The starting design is a 63-residue minibinder that sits against a flavin reductase family protein from an unclassified Caballeronia, making contact through three helices and the loops between them.

Target sequence, possibly one domain of the protein: MMGNEHLTAPSIQDDFRACFQRHMTTVTIVTSQFGGLRAGLAATAVCSLSDSPPSMLISINHNARACELIRASGAFSVNMLADSQLDVATVFSRSAKSADEAEQKFINGGAWEEQDGLPWLSGALANVSCRVLKEVPVASHSVFIGEVQGIRLLSNGNPLLYGFREFHGKGLPLQRAVSASVAR

Starting binder: MKKITINFKPPRYSEELIKKLKEYKERFEKLSKDFLLKDEKFREAIIKELKENGIEAKFEIKD

In silico complex, binder last:
Amino acid sequence: MMGNEHLTAPSIQDDFRACFQRHMTTVTIVTSQFGGLRAGLAATAVCSLSDSPPSMLISINHNARACELIRASGAFSVNMLADSQLDVATVFSRSAKSADEAEQKFINGGAWEEQDGLPWLSGALANVSCRVLKEVPVASHSVFIGEVQGIRLLSNGNPLLYGFREFHGKGLPLQRAVSASVAR
Amino acid sequence: MKKITINFKPPRYSEELIKKLKEYKERFEKLSKDFLLKDEKFREAIIKELKENGIEAKFEIKD
């Protein structure tokens, strides 16, 4: 209705955000633990890297407490959420300003175990423990490249997905994939 | 403005302990100085972890 409200073109930053809203990904909780303190945050910026040796990367905002704990411990976990774990995603999407607030997220969001010195979410679609190989700081974030130390997979389950500023379930496949491999 | 440093007591006996110390120095060098200044529990966790691994250290905070 307002004719003049459309005179401003989207910025590159607006287009960037819109672009990556289309990138539908599994929601994860990234955690770390050091000296009896633990922290975690909901994250979608995770990627497999190599299978020889098994390795992956994550991108973490420098403002997150988990970033400092990953730096101190040299380790992180990635906990891929099942579609039944939206409440965990909600709790771990909040920032924490103190060690106590960070710990409260683990008390209020899900049930947590310890594996490889790291918090692992019970009932997650997958849990992955990593030792940090390298950190590459870029602008507001750091990329942590990790060598996989351990994996647990849920036998039956569907991912909690995030895209278009919404949480989604998996849904039915459109077509069965024919023998596909992603070489690394 | 305040400055924070961590001072390690040099190891005297073990190649393994010297390697651990080097690894800790590399990791801790990357920590945010502002975070270290503001979070006493985190500083305590660092000192505790180092002590459990045979490394003595102290933080110094200067104006």

All structures and binding effects here are computed, so however plausible they look, none has been measured.

The binder's first helix places Arg27 against target Ser73, with hydrogen bonds to the backbones of target Ala72 and Ser73, while binder Phe28 rests on target Phe34 and Ala72. In the following loop, Leu31 touches target Glu68, Arg71 and Ala72, and the backbone of Ser32 hydrogen-bonds to Glu68. Phe35, in the binder's second helix, lies along target Arg65 and Glu68, and Asp39 in the next loop forms a salt bridge with Arg65.

From the binder's third helix, Lys41 touches target Ala99 and pairs with Asp100, and Phe42 spans target Leu37, Glu68, Leu69 and Ala72. Binder Ala45 meets target Gly35 and Leu37, while Ile46 and Glu49 both lean on target Phe34.

Each design is compared with its parent, the best design up to that point.

## Design 1: positions 42, 45 and 46

Phe42Ile, Ala45Ser and Ile46Phe together are predicted to destabilize the complex severely. The variant cannot be placed reliably, so its contacts are unknown. The three original third-helix residues cover a largely nonpolar target patch including Phe34, Leu37 and Leu69. Shrinking one, making another polar and enlarging the third probably spoils that fit, though their effects cannot be separated.

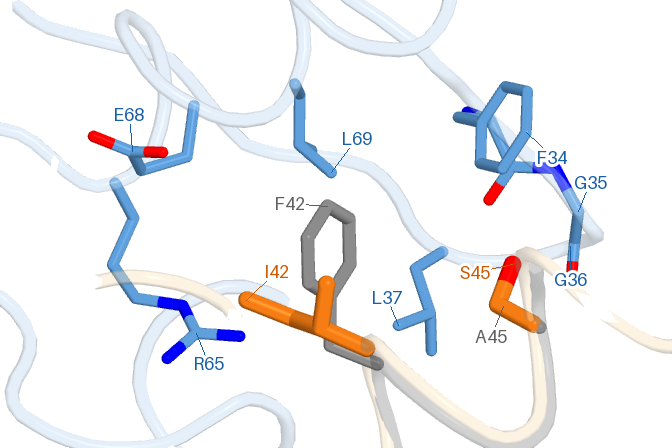
Phe42Ile and Ala45Ser, laid onto the parent's pose near target Phe34, Leu37 and Leu69, with old side chains gray, new ones orange and target residues blue. Each close-up shows one of several predicted models, with close polar atoms joined by dashes; a bond that most other predictions lack is treated as absent in the text.

## Design 2: position 13

With Tyr13Glu, predicted affinity is higher, and this design becomes the parent. Neither side chain at this binder loop position keeps contact with the target, so the contacts do not explain the gain.

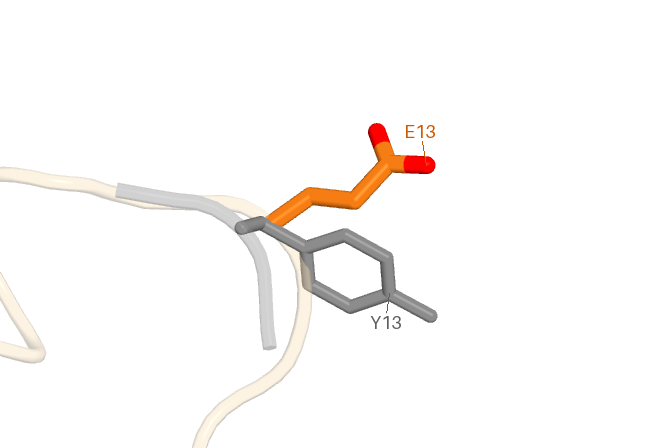
Tyr13Glu, with no target residue close enough to draw.

## Design 3: position 27

Arg27Asn leaves predicted affinity about the same and is not kept. Asparagine retains the hydrogen bond to the backbone of target Ala72 and rests against that residue, but gives up both interactions with Ser73. Binder Lys30 also comes into contact with target Arg71. A backbone hydrogen bond needs no charged partner, which may be why a shorter, neutral residue can stand in.

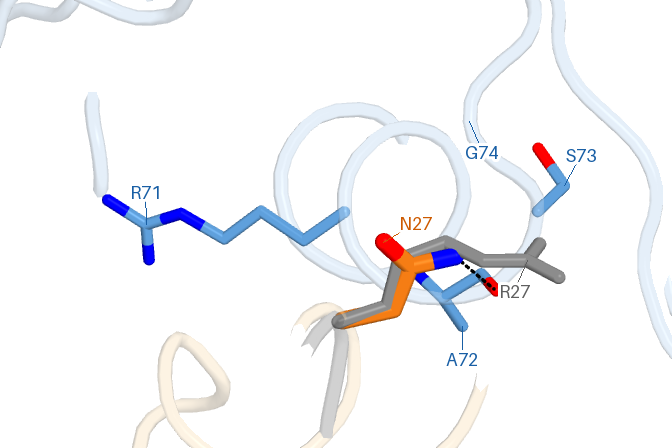
Arg27Asn beside target Arg71, Ala72, Ser73 and Gly74.

## Design 4: positions 29 and 58

The calculation favors Glu29Asp with Lys58Thr, and both are carried forward. These positions, in the binder's first helix and second strand, make no lasting target contact before or after. Binder Arg27 actually loses its hydrogen bond to the backbone of target Ser73, suggesting that this bond is dispensable. The source of the gain is unclear.

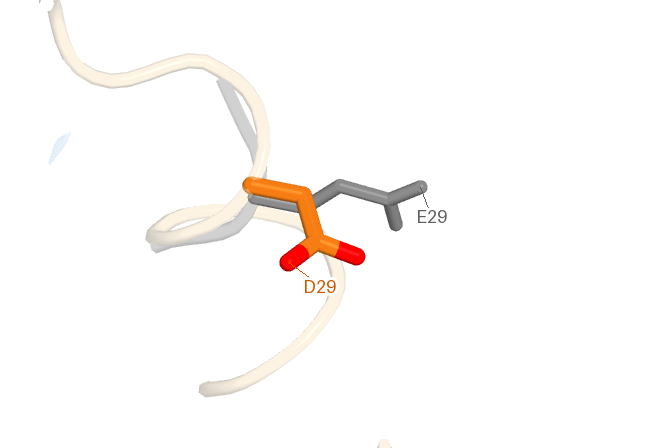
Glu29Asp, with no target residue within drawing range.

## Design 5: position 18

Ile18Glu is essentially neutral in the calculation, so the parent stays. This first-helix position does not engage the target with either side chain. Binder Arg27 recovers its bond to the backbone of target Ser73, with no evident benefit.

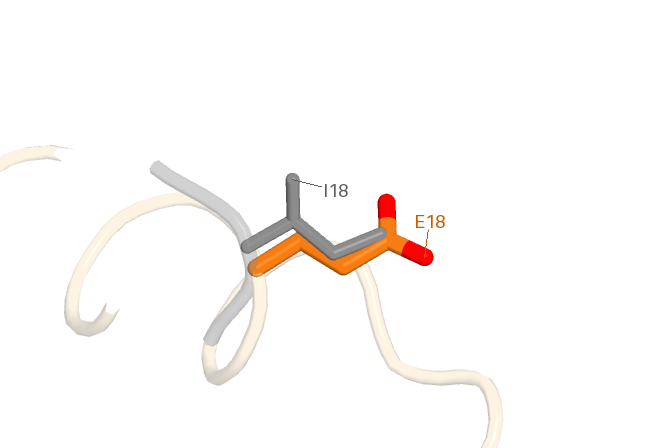
Ile18Glu, with no target residue near enough to show.

## Design 6: position 38

Predicted affinity hardly moves with Lys38Asn, and the mutation is not adopted here. Although it lies in the binder's second helix next to Asp39, neither lysine nor asparagine holds a target contact, so removing the charge costs no interaction across the interface.

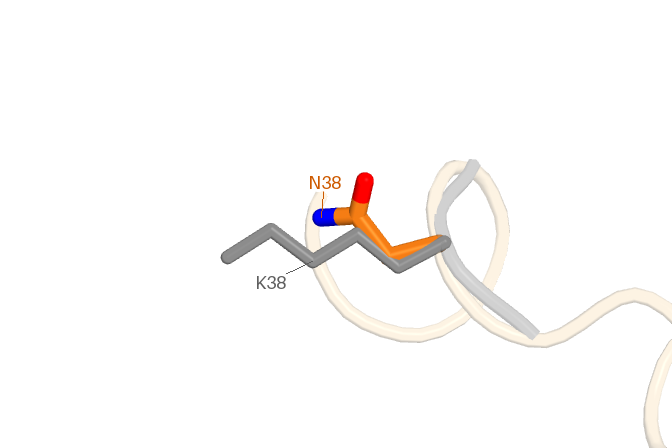
Lys38Asn, with no target residue close enough to draw.

## Design 7: positions 27, 32 and 39

The combination of Arg27Lys, Ser32Arg and Asp39Ser is strongly disfavored by the calculation. No dependable binding mode emerges. In the parent, these residues bond to the target's Ala72 backbone, Glu68 and Arg65, respectively. Serine cannot replace the aspartate's salt bridge, and arginine at 32 brings bulk and positive charge near target Arg71. Either could hurt, but no single mutation can be blamed.

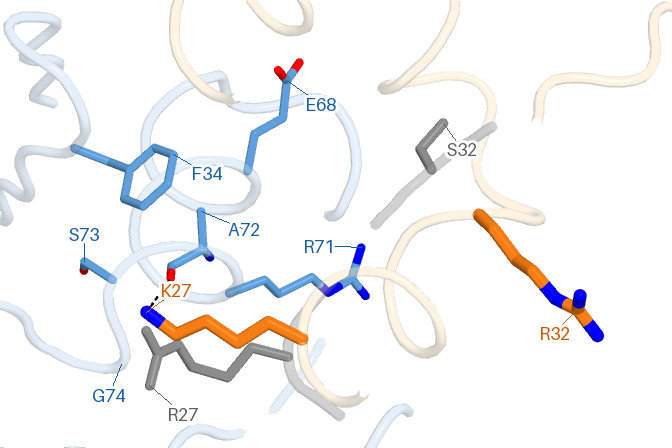
Arg27Lys and Ser32Arg near target Glu68, Arg71, Ala72 and Ser73.

## Design 8: positions 28, 42 and 49

Predicted affinity is far lower with Phe28Tyr, Phe42Val and Glu49Gln. The model cannot settle on a placement for this binder. Valine has much less surface than Phe42 to offer target Leu37, Leu69 and Ala72, while the other two mutations alter the polar groups around target Phe34. Lost nonpolar contact is a plausible cause, as in design 1, but Phe42 again changes in company.

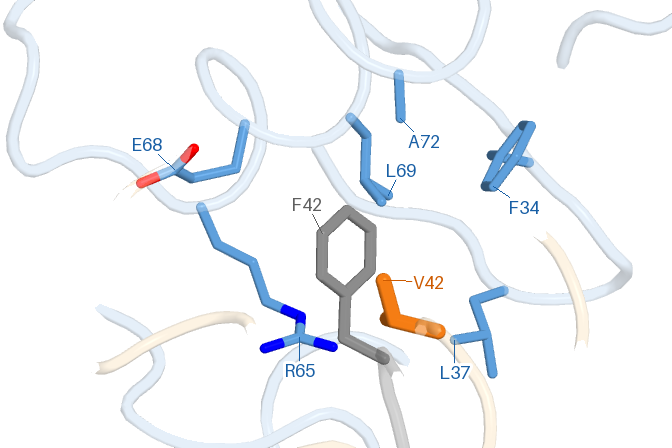
Phe42Val with target Leu37, Glu68, Leu69 and Ala72 among its neighbors.

## Design 9: positions 11, 25 and 38

Pro11Leu, Lys25Gln and Lys38Asn are together predicted to stabilize the complex, and all three enter the parent. None of these binder positions has a persistent target contact in either form. Lys38Asn was neutral alone, hinting that the other mutations or the combination matter. Replacing a loop proline could change the binder's own conformational preferences, but the contacts offer no explanation.

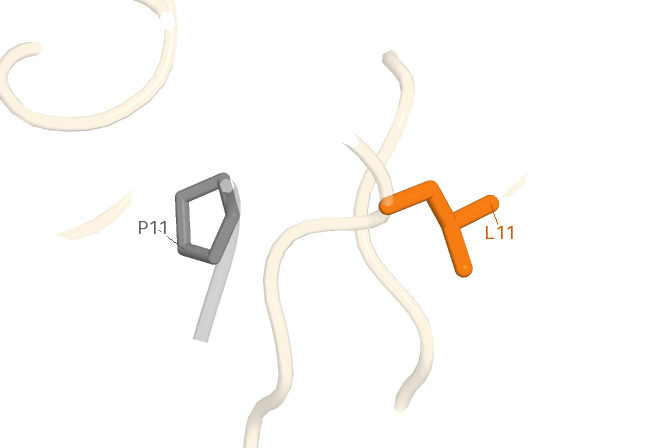
Pro11Leu, with the old binder laid onto the new pose and no target residue close enough to draw.

## Design 10: positions 31, 35 and 45

Leu31Tyr, Phe35Met and Ala45Glu lower predicted affinity sharply. Tyr31 keeps target Arg71 and Ala72 but loses Glu68, while Met35 still lies along Arg65 and Glu68. Glu45 retains target Gly35 and Leu37, adding contact with Phe34 and a hydrogen bond to the Gly36 backbone.

Elsewhere, binder Lys30, Ser32 and Lys41 pick up interactions with target Arg71, Glu68 and Leu37, respectively. However, binder Phe28 comes away from both Phe34 and Ala72, and Arg27 from Ser73. The larger residues at 31 and 45 may shift the binder, trading good aromatic packing for less useful contacts.

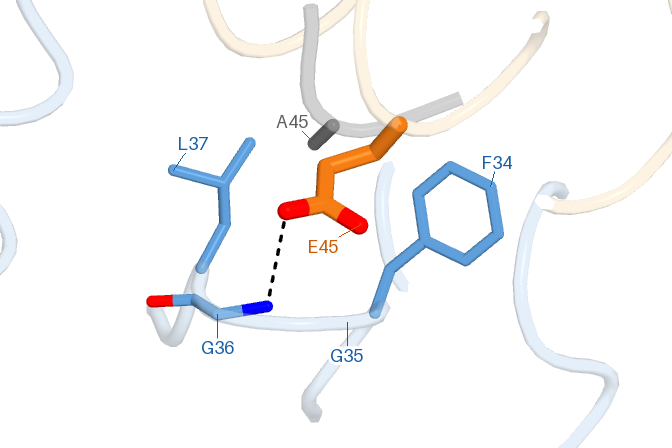
Ala45Glu beside target Phe34, Gly35, Gly36 and Leu37.

## Design 11: positions 12 and 18

Pairing Arg12Lys with Ile18Glu makes no appreciable difference to the calculation, and neither is retained. The loop mutation at 12 conserves a positive charge, and both binder positions remain without regular target contact.

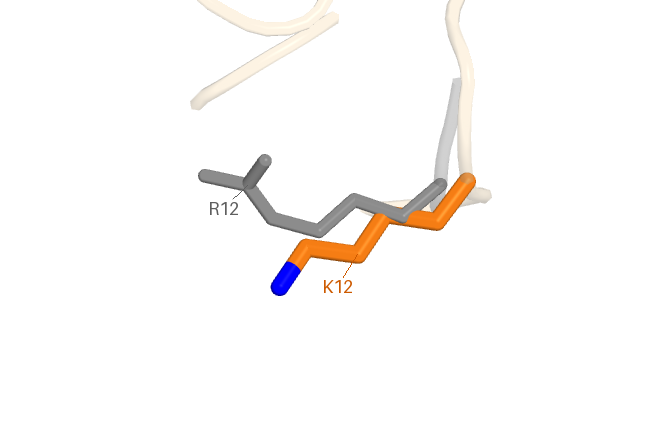
Arg12Lys, with no target residue near enough to show.

## Design 12: position 41

Lys41Tyr is predicted to destabilize the complex and is dropped. Tyrosine still touches target Ala99, but being uncharged, it cannot maintain the salt bridge with Asp100. Binder Arg27 regains its bond to the target's Ser73 backbone without making up the difference. Because this is a single mutation, it gives fairly direct support for a positive charge at this position.

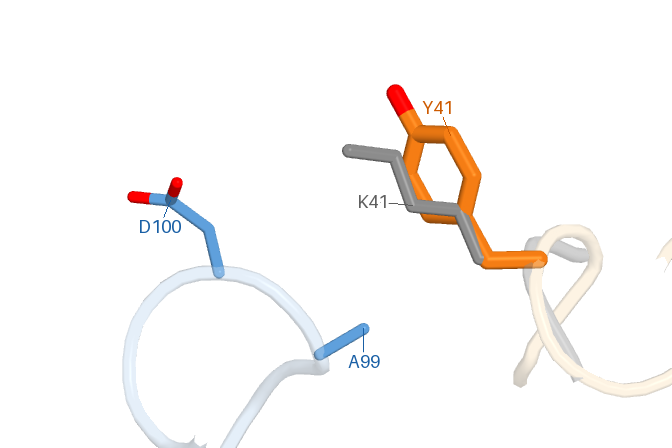
Lys41Tyr facing target Ala99 and Asp100.

## Design 13: positions 35 and 45

The calculation disfavors Phe35Tyr with Ala45Ser by a wide margin. Both keep their target neighbors, Arg65 and Glu68 for the tyrosine and Gly35 and Leu37 for the serine, and Tyr35 even adds a hydrogen bond to Arg65. Binder Glu49 gains contact with target Gly35, while Leu31 loses Glu68.

These modest changes hardly account for so large a drop. Each mutation adds a hydroxyl, and partly burying one may cost more in lost hydration than it returns, but which is responsible remains open.

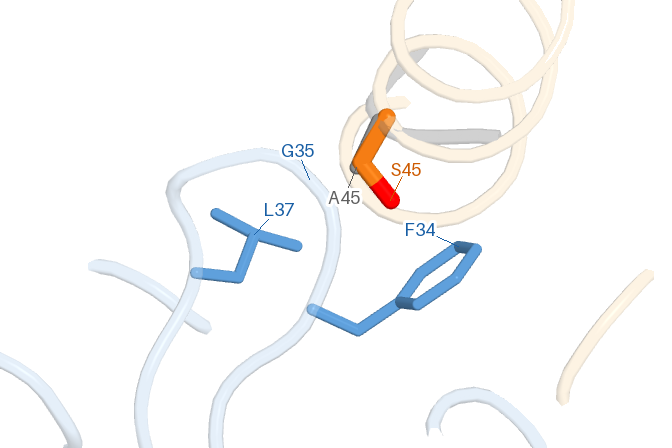
Ala45Ser next to target Phe34, Gly35 and Leu37.

## Design 14: position 18

Tried alone on the current parent, Ile18Glu leaves predicted affinity practically unchanged and is not kept. Neither side chain engages the target, and the calculation seems indifferent to whether this binder position is nonpolar or acidic.

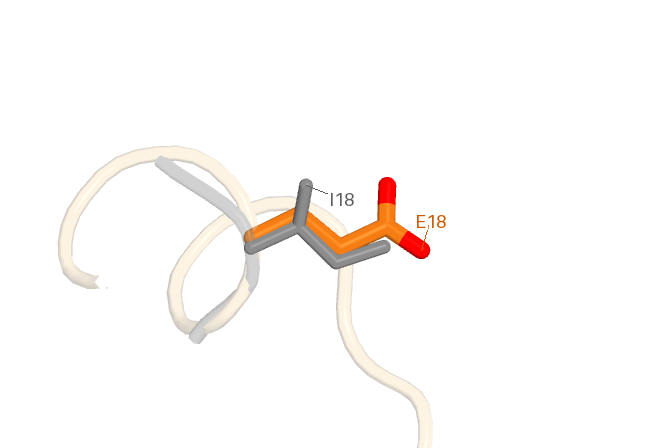
Ile18Glu, with no target residue within drawing range.

## Design 15: positions 27, 32 and 46

Arg27Phe, Ser32Ala and Ile46Val are predicted to destabilize the complex greatly. The binder's position becomes too uncertain to read contacts from. Phenylalanine's side chain cannot hydrogen-bond to the backbone of target Ala72, as both arginine and asparagine can, and valine offers target Phe34 less surface. Alanine could in principle keep Ser32's backbone bond to target Glu68. The individual costs are unresolved.

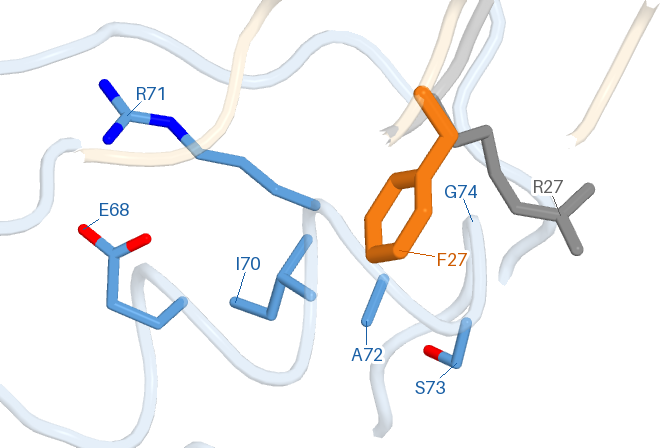
Arg27Phe, laid onto the parent's pose near target Arg71, Ala72 and Ser73.

## Design 16: positions 31, 35 and 49

Leu31Tyr, Phe35Leu and Glu49Met give a much lower predicted affinity. There is no trustworthy model of this complex. The parent's Leu31 and Phe35 together cover target Arg65, Glu68, Arg71 and Ala72, and moving the aromatic ring from one position to the other may disturb that fit. Design 10 points the same way, though Glu49Met, beside target Phe34, could also contribute.

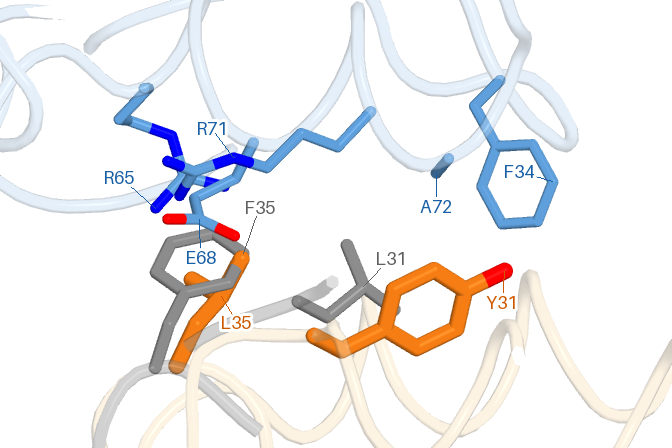
Leu31Tyr and Phe35Leu near target Arg65, Glu68, Arg71 and Ala72.

## Design 17: positions 32 and 35

Ser32Glu plus Phe35Leu is heavily disfavored by the calculation. Glu32 preserves the backbone bond to target Glu68 and gains a salt bridge with Arg71, but it also presses its negative charge close to Glu68. Leu35 keeps Glu68 and loses Arg65, while binder Arg27 regains its bond to the target's Ser73 backbone. Charge repulsion, reduced coverage of Arg65, or both probably outweigh the new bonds.

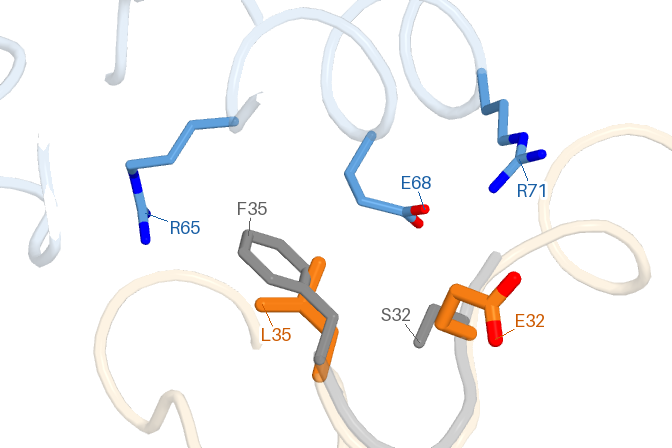
Ser32Glu and Phe35Leu with target Arg65, Glu68 and Arg71.

## Design 18: position 60

Glu60Ile is neither favored nor disfavored to any real extent, and the parent stands. The position lies in the binder's second strand, where neither residue maintains contact with the target.

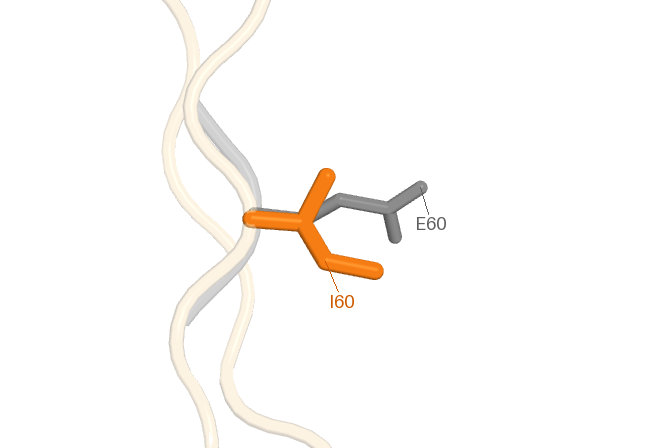
Glu60Ile, with no target residue close enough to draw.

## The final design and what the target wants

The best design overall is design 9: MKKITINFKPLRESEELIKKLKEYQERFDKLSKDFLLNDEKFREAIIKELKENGIEATFEIKD

It carries Pro11Leu, Tyr13Glu, Lys25Gln, Glu29Asp, Lys38Asn and Lys58Thr. Its interface is modelled with confidence, and its predicted affinity is far higher than the starting design's. All six mutations lie outside the contact surface, so any benefit is presumably indirect.

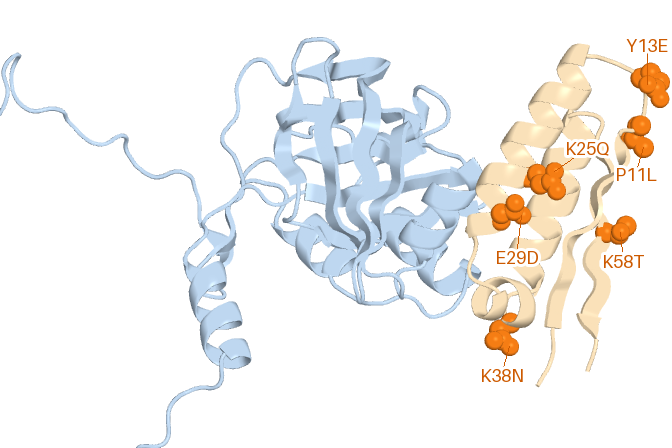
The final complex, with the target pale blue, the binder pale orange and side chains that differ from the start shown as orange spheres.

The predictions favor keeping the original nonpolar center. Binder Phe28, Phe42 and Ile46 cover target Phe34, Leu37, Leu69 and Ala72, with a small, nonpolar Ala45 against Gly35 and Glu49 alongside Phe34. Binder Leu31 and Phe35 lie along the target helix bearing Arg65, Glu68 and Arg71. These positions were only changed in combinations, so the evidence supports the set more firmly than any one member.

Around that center, the predictions favor a positive residue at binder position 41 for target Asp100 and, less certainly, an acid at 39 for Arg65 and a small serine at 32 beside Glu68. Position 27 accepts arginine or asparagine, both able to bond to the target's Ala72 backbone.

The changes to avoid, on these predictions, are those that shrink the central aromatics, add bulk or hydroxyls to closely fitted positions, remove the salt bridges, or put an acid against target Glu68. In these models, an extra hydrogen bond or salt bridge does not rescue a design that disturbs the existing fit.